The target is a bacterial protein containing an NADPH-dependent FMN reductase-like domain. The binding site spans two helical stretches and their neighboring loops, and the binder is a helical minibinder of 64 residues. The structures here are models, and every effect on binding is predicted rather than measured.

Target sequence: MQKIEILIGSPRKRGNTFSLAEMLIQNLDKEKTISDTTYLYDFEIKPCNDCRACKKGKMECVIDDDMKEICQRLENSDIIIIGTPIYWFGPSAKTKLMLDRFRPYFANKKLAGKMASLLLPSGTGKPDCDLTIEMFKRSFEALGIKYIGAVTAKAFDIGEAGKDKNAIASIVELSAQIN

Starting binder: SLLESIESGKVSPEEKEILKEMFKEVQKIRDIFFKYKSFLSKKEAFEIQKEILEISIFLLNNIN

Structure prediction before any mutation:
Amino acid sequence: MQKIEILIGSPRKRGNTFSLAEMLIQNLDKEKTISDTTYLYDFEIKPCNDCRACKKGKMECVIDDDMKEICQRLENSDIIIIGTPIYWFGPSAKTKLMLDRFRPYFANKKLAGKMASLLLPSGTGKPDCDLTIEMFKRSFEALGIKYIGAVTAKAFDIGEAGKDKNAIASIVELSAQIN
Amino acid sequence: SLLESIESGKVSPEEKEILKEMFKEVQKIRDIFFKYKSFLSKKEAFEIQKEILEISIFLLNNIN
């Protein structure tokens, strides 16, 4: 049973990031997969303060906030799906806060060997996403996480991602790597 | 008509129940597809899976 953790970095619960996640979930084989969805804007994620405490002892972050629950969900998963709208060619601020807090995983390697993918709605689609994709690809490589592709969608207003035929095809391709 | 209600954005509670029942049937088809997809070529499986997903998302968008 493949465990999939889906992280939604949109401030809107039912926006296009959620729509892409819903499309993926609808295309998963329920006999082989189980998914969990985490809405990052529901969690308190303080910025990394560069204290370097995660290089010692248990190699865990010492900040006592909701990132602990997110870390537990990530560590219990086989596949990590990060969905975020594209804001100024990057991920949402909340998604970037989470990514910055992955620093302990460089030392402890607890996410190494997992697979990861991205769900990226944006105003103009794929051209807006290249910097964000590169950011995550390099981050995954540093953490030993296998990048298995991204789904991009041209989607500004709510509901537009579900009408993007190329996004639908990309979801099917992604799910084939998971199922 | 149901299509007219969908196009206008004025789907009634009764029409939503019909869409929910249709969605349940599409999910059964999806589950059958996954059970037997090993008998299909990669191209056949991709095309069928894409069609099932398109229908599923169309229905969900008009239920929620």

At the outset, the binder's second helix places Phe23 and Arg30 against target Gln26, and Phe34 over target Asn27, Leu28 and Asp29. On its third helix, Phe46, Gln49, Lys50, Leu53, Ile57 and Leu60 lie along the site, which includes target Met23, Ile168, Ala169, Ile171 and Val172. Binder Glu54 forms a salt bridge with target Lys165. Each step below makes substitutions in the binder and compares the result with the parent, the best design up to that point.

The first step combines Arg30→Thr and Phe34→Asn. Benchmarked against the parent, the variant ranks far lower for predicted binding. In the parent, Arg30 hydrogen-bonds to target Gln26, including its backbone, while Phe34 covers target residues 27 to 29. The variant has no reliably modeled placement. Both replacements are smaller, so lost reach and lost packing are each plausible causes.

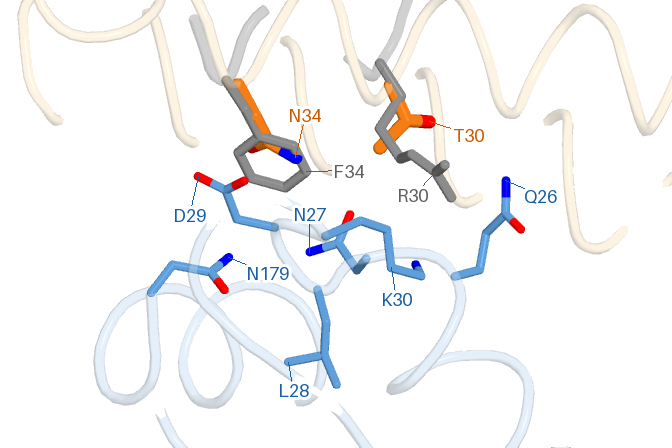
Phe34→Asn and Arg30→Thr near target Gln26 to Lys30, with old side chains in gray, new ones in orange and target residues in blue. Throughout, dashed lines are the polar contacts of just the one model drawn; the text goes by what most predictions agree on, which may be fewer bonds.

Making Arg30→His, Phe46→Ile and Glu54→His together leaves the predicted hold on the target much looser. The original residues supply the hydrogen bonds to target Gln26, an aromatic cover for target Ala169, Val172 and Glu173, and the salt bridge to target Lys165. With all three changed, no dependable pose emerges, and their separate effects are unknown.

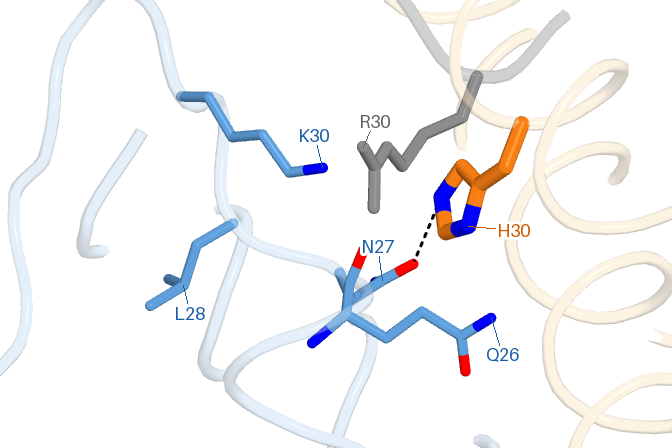
Arg30→His beside target Gln26, Asn27, Leu28 and Lys30.

For Phe23→Tyr, Gln49→Ala and Leu53→Asn, the computed verdict is a severely impaired binder. Phe23 normally rests on target Gln26, Gln49 on target Val172, and Leu53 on target Met23, Ile168 and Ile171. The variant's position is uncertain, but a polar asparagine facing that hydrophobic patch is a reasonable suspect.

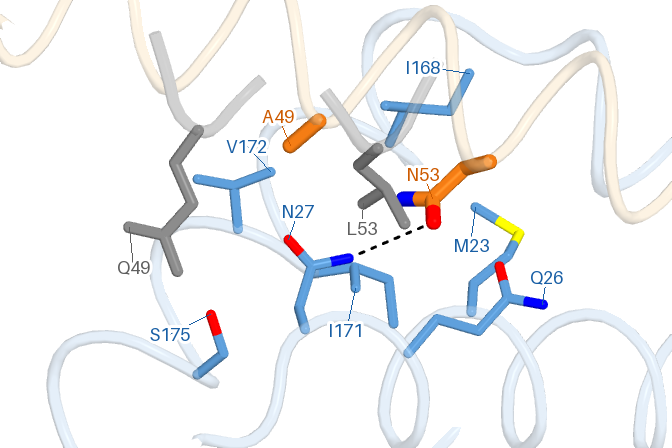
Leu53→Asn and Gln49→Ala, with target residues including Met23, Ile168, Ile171 and Val172.

Phe34→Leu on its own ranks below the parent for predicted binding. The contacts with target Asn27, Leu28 and Asp29 give way to an unsettled pose. Leucine is also hydrophobic, which suggests that the broad, flat face of the ring matters on this part of the target.

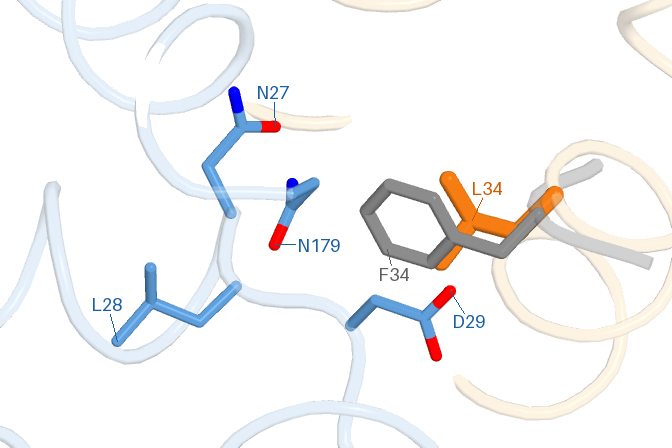
Phe34→Leu beside target Asn27, Leu28, Asp29 and Asn179.

With Phe23→Pro and Phe46→Trp, the modeled grip is far weaker. The parent's rings meet target Gln26 and the surface around target Val172, respectively, whereas the variant cannot be placed with confidence. Proline may disrupt the binder's second helix, and tryptophan may be too bulky at position 46. Either could account for the loss.

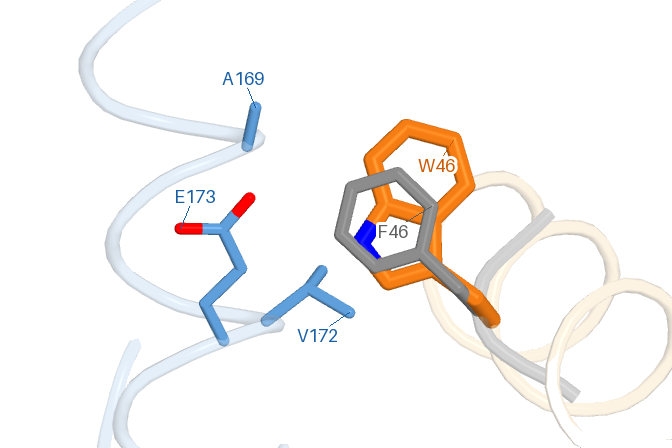
Phe46→Trp beside target Ala169, Val172 and Glu173.

Gln49→Ser gives a binder predicted to be improved. Glutamine leans on target Val172, while serine hydrogen-bonds to target Asn27. Binder Lys50 also loses its contact with target Ala169. A short polar side chain seems to suit this spot, perhaps because it can make a hydrogen bond without crowding the helices. This variant becomes the parent.

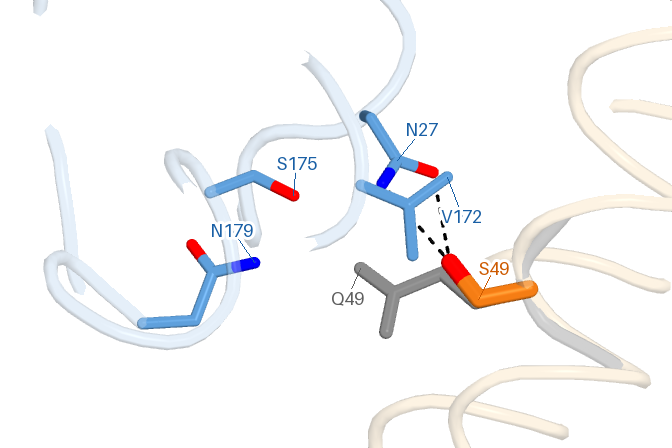
Gln49→Ser among target Asn27, Val172, Ser175 and Asn179.

The next step pairs Lys50→Tyr with Asn61→Gln, and it ranks above the parent for predicted binding. Lys50 only grazes target Ile168 and Val172, whereas tyrosine settles on target Ile168 and Ala169, nonpolar partners for its ring. Asn61 has no steady partner, but the longer glutamine hydrogen-bonds to the backbone of target Gly159. Binder Ile57 also gains contacts with target Gly162 and Ile168. Either substitution could be responsible, and both are carried forward.

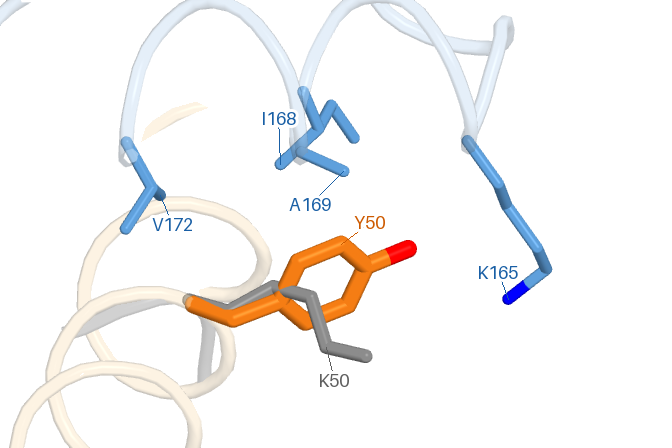
Lys50→Tyr beside target Lys165, Ile168, Ala169 and Val172.

Phe34→Trp with Glu54→Asp greatly loosens the predicted hold. Tryptophan still touches target Asn27 and Asp29, but exchanges target Leu28 for Asn179. Aspartate preserves the salt bridge to target Lys165. The shifted ring is the more visible change, though the contacts alone do not explain so large a drop.

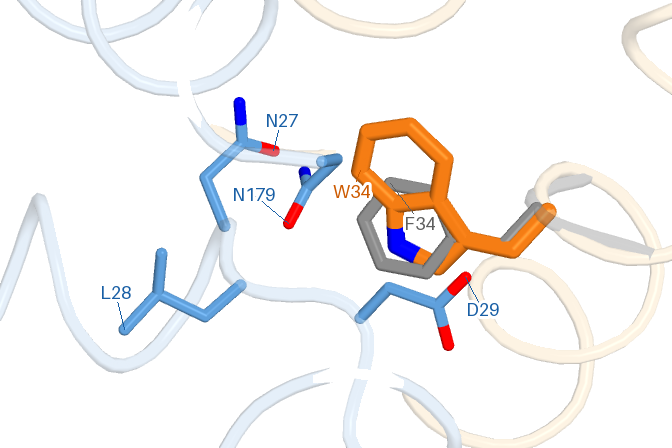
Phe34→Trp beside target Asn27, Leu28, Asp29 and Asn179.

For Ser49→Trp, the prediction is a greatly impaired binder. Tryptophan replaces the hydroxyl that bonds to target Asn27, and no convincing pose remains. Together with the earlier gain from shortening glutamine to serine, this suggests that position 49 has little spare room.

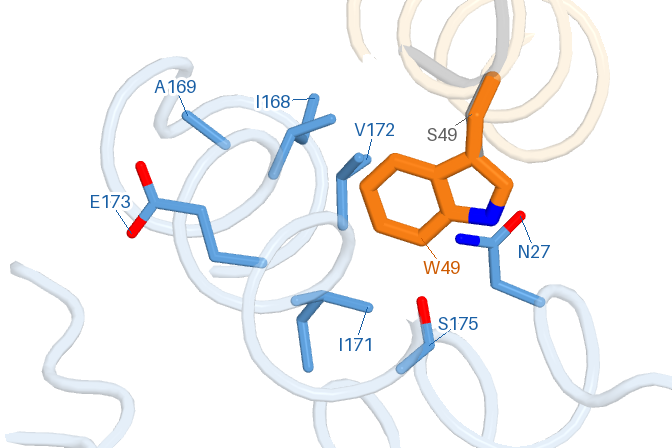
Ser49→Trp, laid onto the parent's pose, with target residues including Asn27, Ile171, Val172 and Ser175.

Tyr50→Trp ranks far behind the parent in computed binding. Tyrosine lies against target Ile168 and Ala169, but the tryptophan variant finds no well-defined position. Being aromatic appears insufficient here: the fused rings may fit this helical surface poorly.

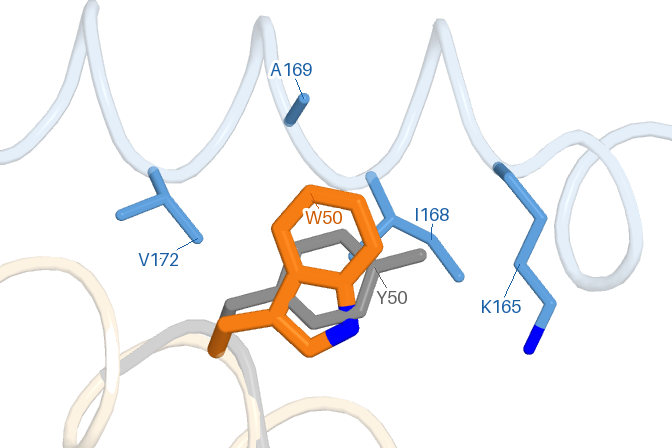
Tyr50→Trp beside target Lys165, Ile168, Ala169 and Val172.

Phe23→Tyr and Ile57→Asn leave the expected hold looser. Tyr23 turns a packing contact with target Gln26 into a hydrogen bond. Asn57 stays on target Met23 and bonds to the backbone of target Gly162, but gives up isoleucine's contact with target Ile168. Other contacts shift, with binder Leu53 leaving target Asn27 and binder Leu60 leaving target Glu22. The new hydrogen bonds may fail to repay the cost of stripping water from polar groups and losing nonpolar packing.

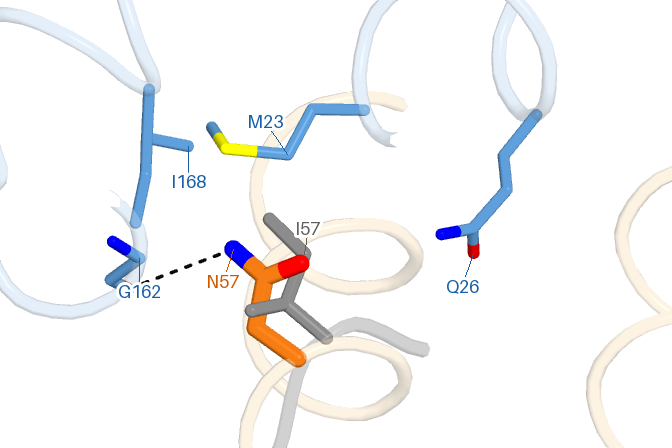
Ile57→Asn among target Met23, Gln26, Gly162 and Ile168.

Phe23→Leu, Glu54→Asp and Ile57→Val together yield a predicted improvement. Leu23 only brushes target Gln26, where phenylalanine packs against it. Asp54 keeps the salt bridge to target Lys165 and adds contact with target Ile168, while Val57 leaves that isoleucine but stays on target Met23 and Gly162. Binder Leu53 gains target Gln26 and Val172, and binder Ser56 also meets target Gln26.

The smaller side chains may let the third helix seat more closely, although none can be credited alone. Since aspartate is tolerated here, Trp34 looks the likelier cause of the earlier drop with Glu54→Asp. All three substitutions pass into the new parent.

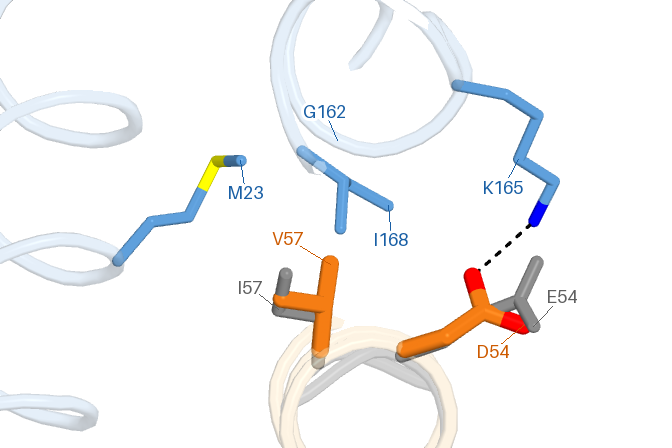
Ile57→Val and Glu54→Asp beside target Met23, Gly162, Lys165 and Ile168.

Ser1→Asn with Leu3→Phe ranks about level with the parent for predicted binding. These positions, at the binder's N-terminus and in its first helix, make no lasting contact with the target before or after. The parent is retained.

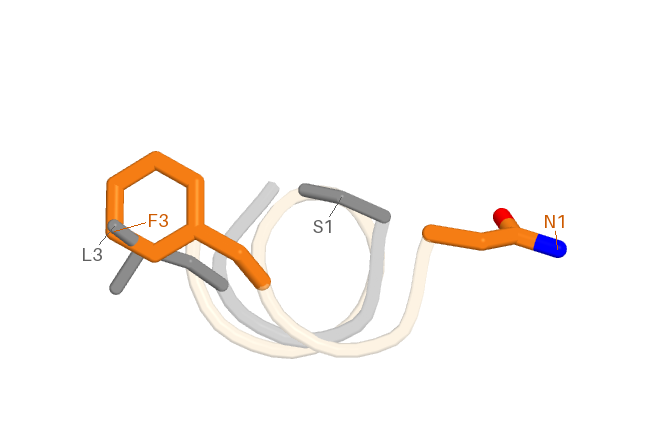
Ser1→Asn and Leu3→Phe, with no target residue close enough to be drawn.

Leu23→Glu and Asp54→Leu weaken the modeled grip. Position 23 remains at the fringe of target Gln26, but Leu54 loses the salt bridge to target Lys165 and hardly reaches target Ile168. Around target Gln26, binder Arg30 gains a hydrogen bond as binder Gln27 loses one, and binder Phe34 slips off target Asn27. The missing charge pair is a likely cause, though Glu23 may contribute.

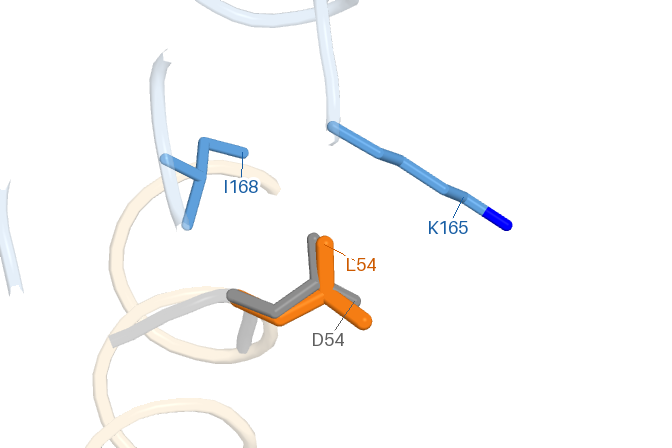
Asp54→Leu beside target Lys165 and Ile168.

For Tyr50→Met, the computed verdict is an impaired binder. Methionine keeps the contacts with target Ile168 and Ala169 and adds target Val172, and binder Ser56 gains a hydrogen bond to target Gln26. The contacts therefore do not explain the decline. A rigid ring of tyrosine's size may fit better than either a flexible chain or the larger tryptophan.

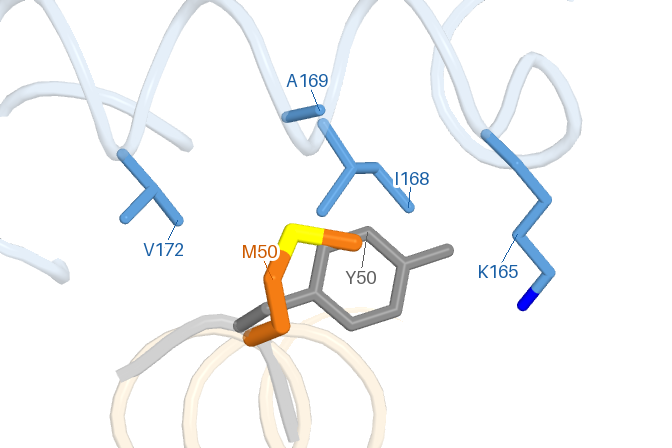
Tyr50→Met beside target Lys165, Ile168, Ala169 and Val172.

Phe34→Tyr, Val57→His and Leu60→Phe rank far below the parent for predicted binding. Tyr34 retains the old packing and adds hydrogen bonds to target Asn179 and the backbone of target Asn27. His57 touches the same target residues as valine, and Phe60 trades target Gln26 for Phe18 while staying on Glu22. However, binder Asp54 loses its salt bridge, and binder Leu53 moves from target Gln26 and Val172 toward Met23. The added bulk may displace the third helix, at a cost the new bonds cannot cover.

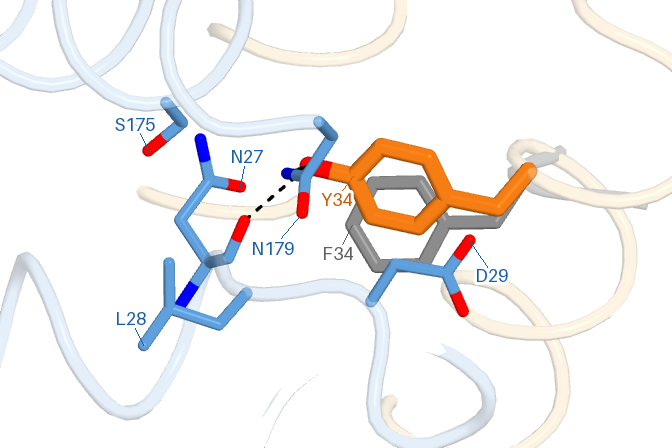
Phe34→Tyr beside target Asn27, Leu28, Asp29, Ser175 and Asn179.

Ser1→Asn and Ile6→Leu leave the predicted hold essentially as it was. Neither position engages the target steadily with the old or the new side chain, which fits the neutral result, and the parent stays.

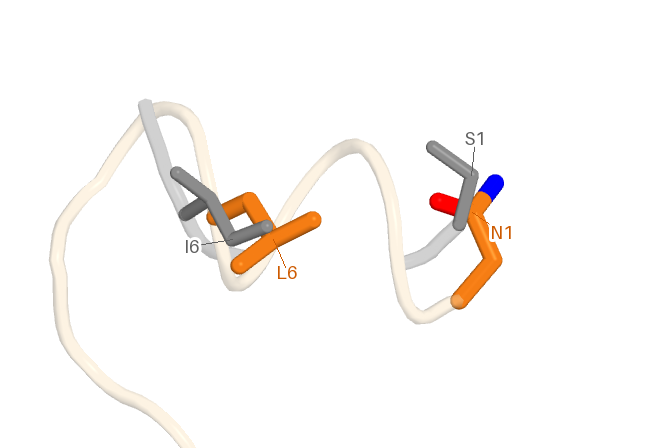
Ser1→Asn and Ile6→Leu, with no target residue near enough to be shown.

The best design overall carries Phe23→Leu, Gln49→Ser, Lys50→Tyr, Glu54→Asp, Ile57→Val and Asn61→Gln. It is predicted to bind far better than the starting design, and its interface is modeled with confidence.

Final binder: SLLESIESGKVSPEEKEILKEMLKEVQKIRDIFFKYKSFLSKKEAFEISYEILDISVFLLQNIN

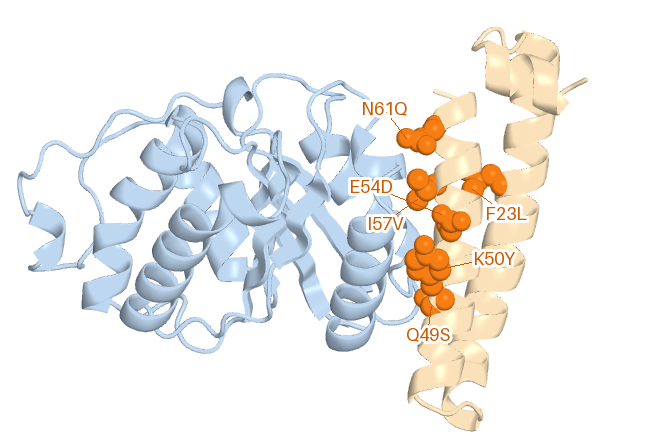
The whole final complex, with the target in pale blue, the binder in pale orange and side chains that differ from the start as orange spheres.

For this target, the predictions favor a closely fitted third helix with nonpolar side chains along the site. Binder Phe46 covers target Ala169, Val172 and Glu173, Tyr50 rests on target Ile168 and Ala169, and Leu53 sits centrally against target Ile168, Ile171 and Val172. Compact Val57 meets target Met23 and Gly162, and Leu60 meets target Glu22 and Gln26. On the second helix, phenylalanine is the preferred residue at position 34, over target Asn27 to Asp29.

The favored polar residues each have a specific partner: a small serine at binder position 49 for target Asn27, an acid at 54 for target Lys165, arginine at 30 for the backbone of target Gln26, and glutamine at 61 for the backbone of target Gly159. Only positions 34, 49 and 50 are tested singly, so the other preferences are less certain.

The predictions argue against tryptophan at binder positions 49 and 50, methionine at 50 and leucine at 34. More tentatively, they disfavor larger rings at 34 and 46, proline at 23, polar residues at 53 and 57, and removal of the charges at 30 and 54. The changes tried near the N-terminus offer no predicted gain, and extra hydrogen bonds are best avoided when they come at the expense of packing or the salt bridge.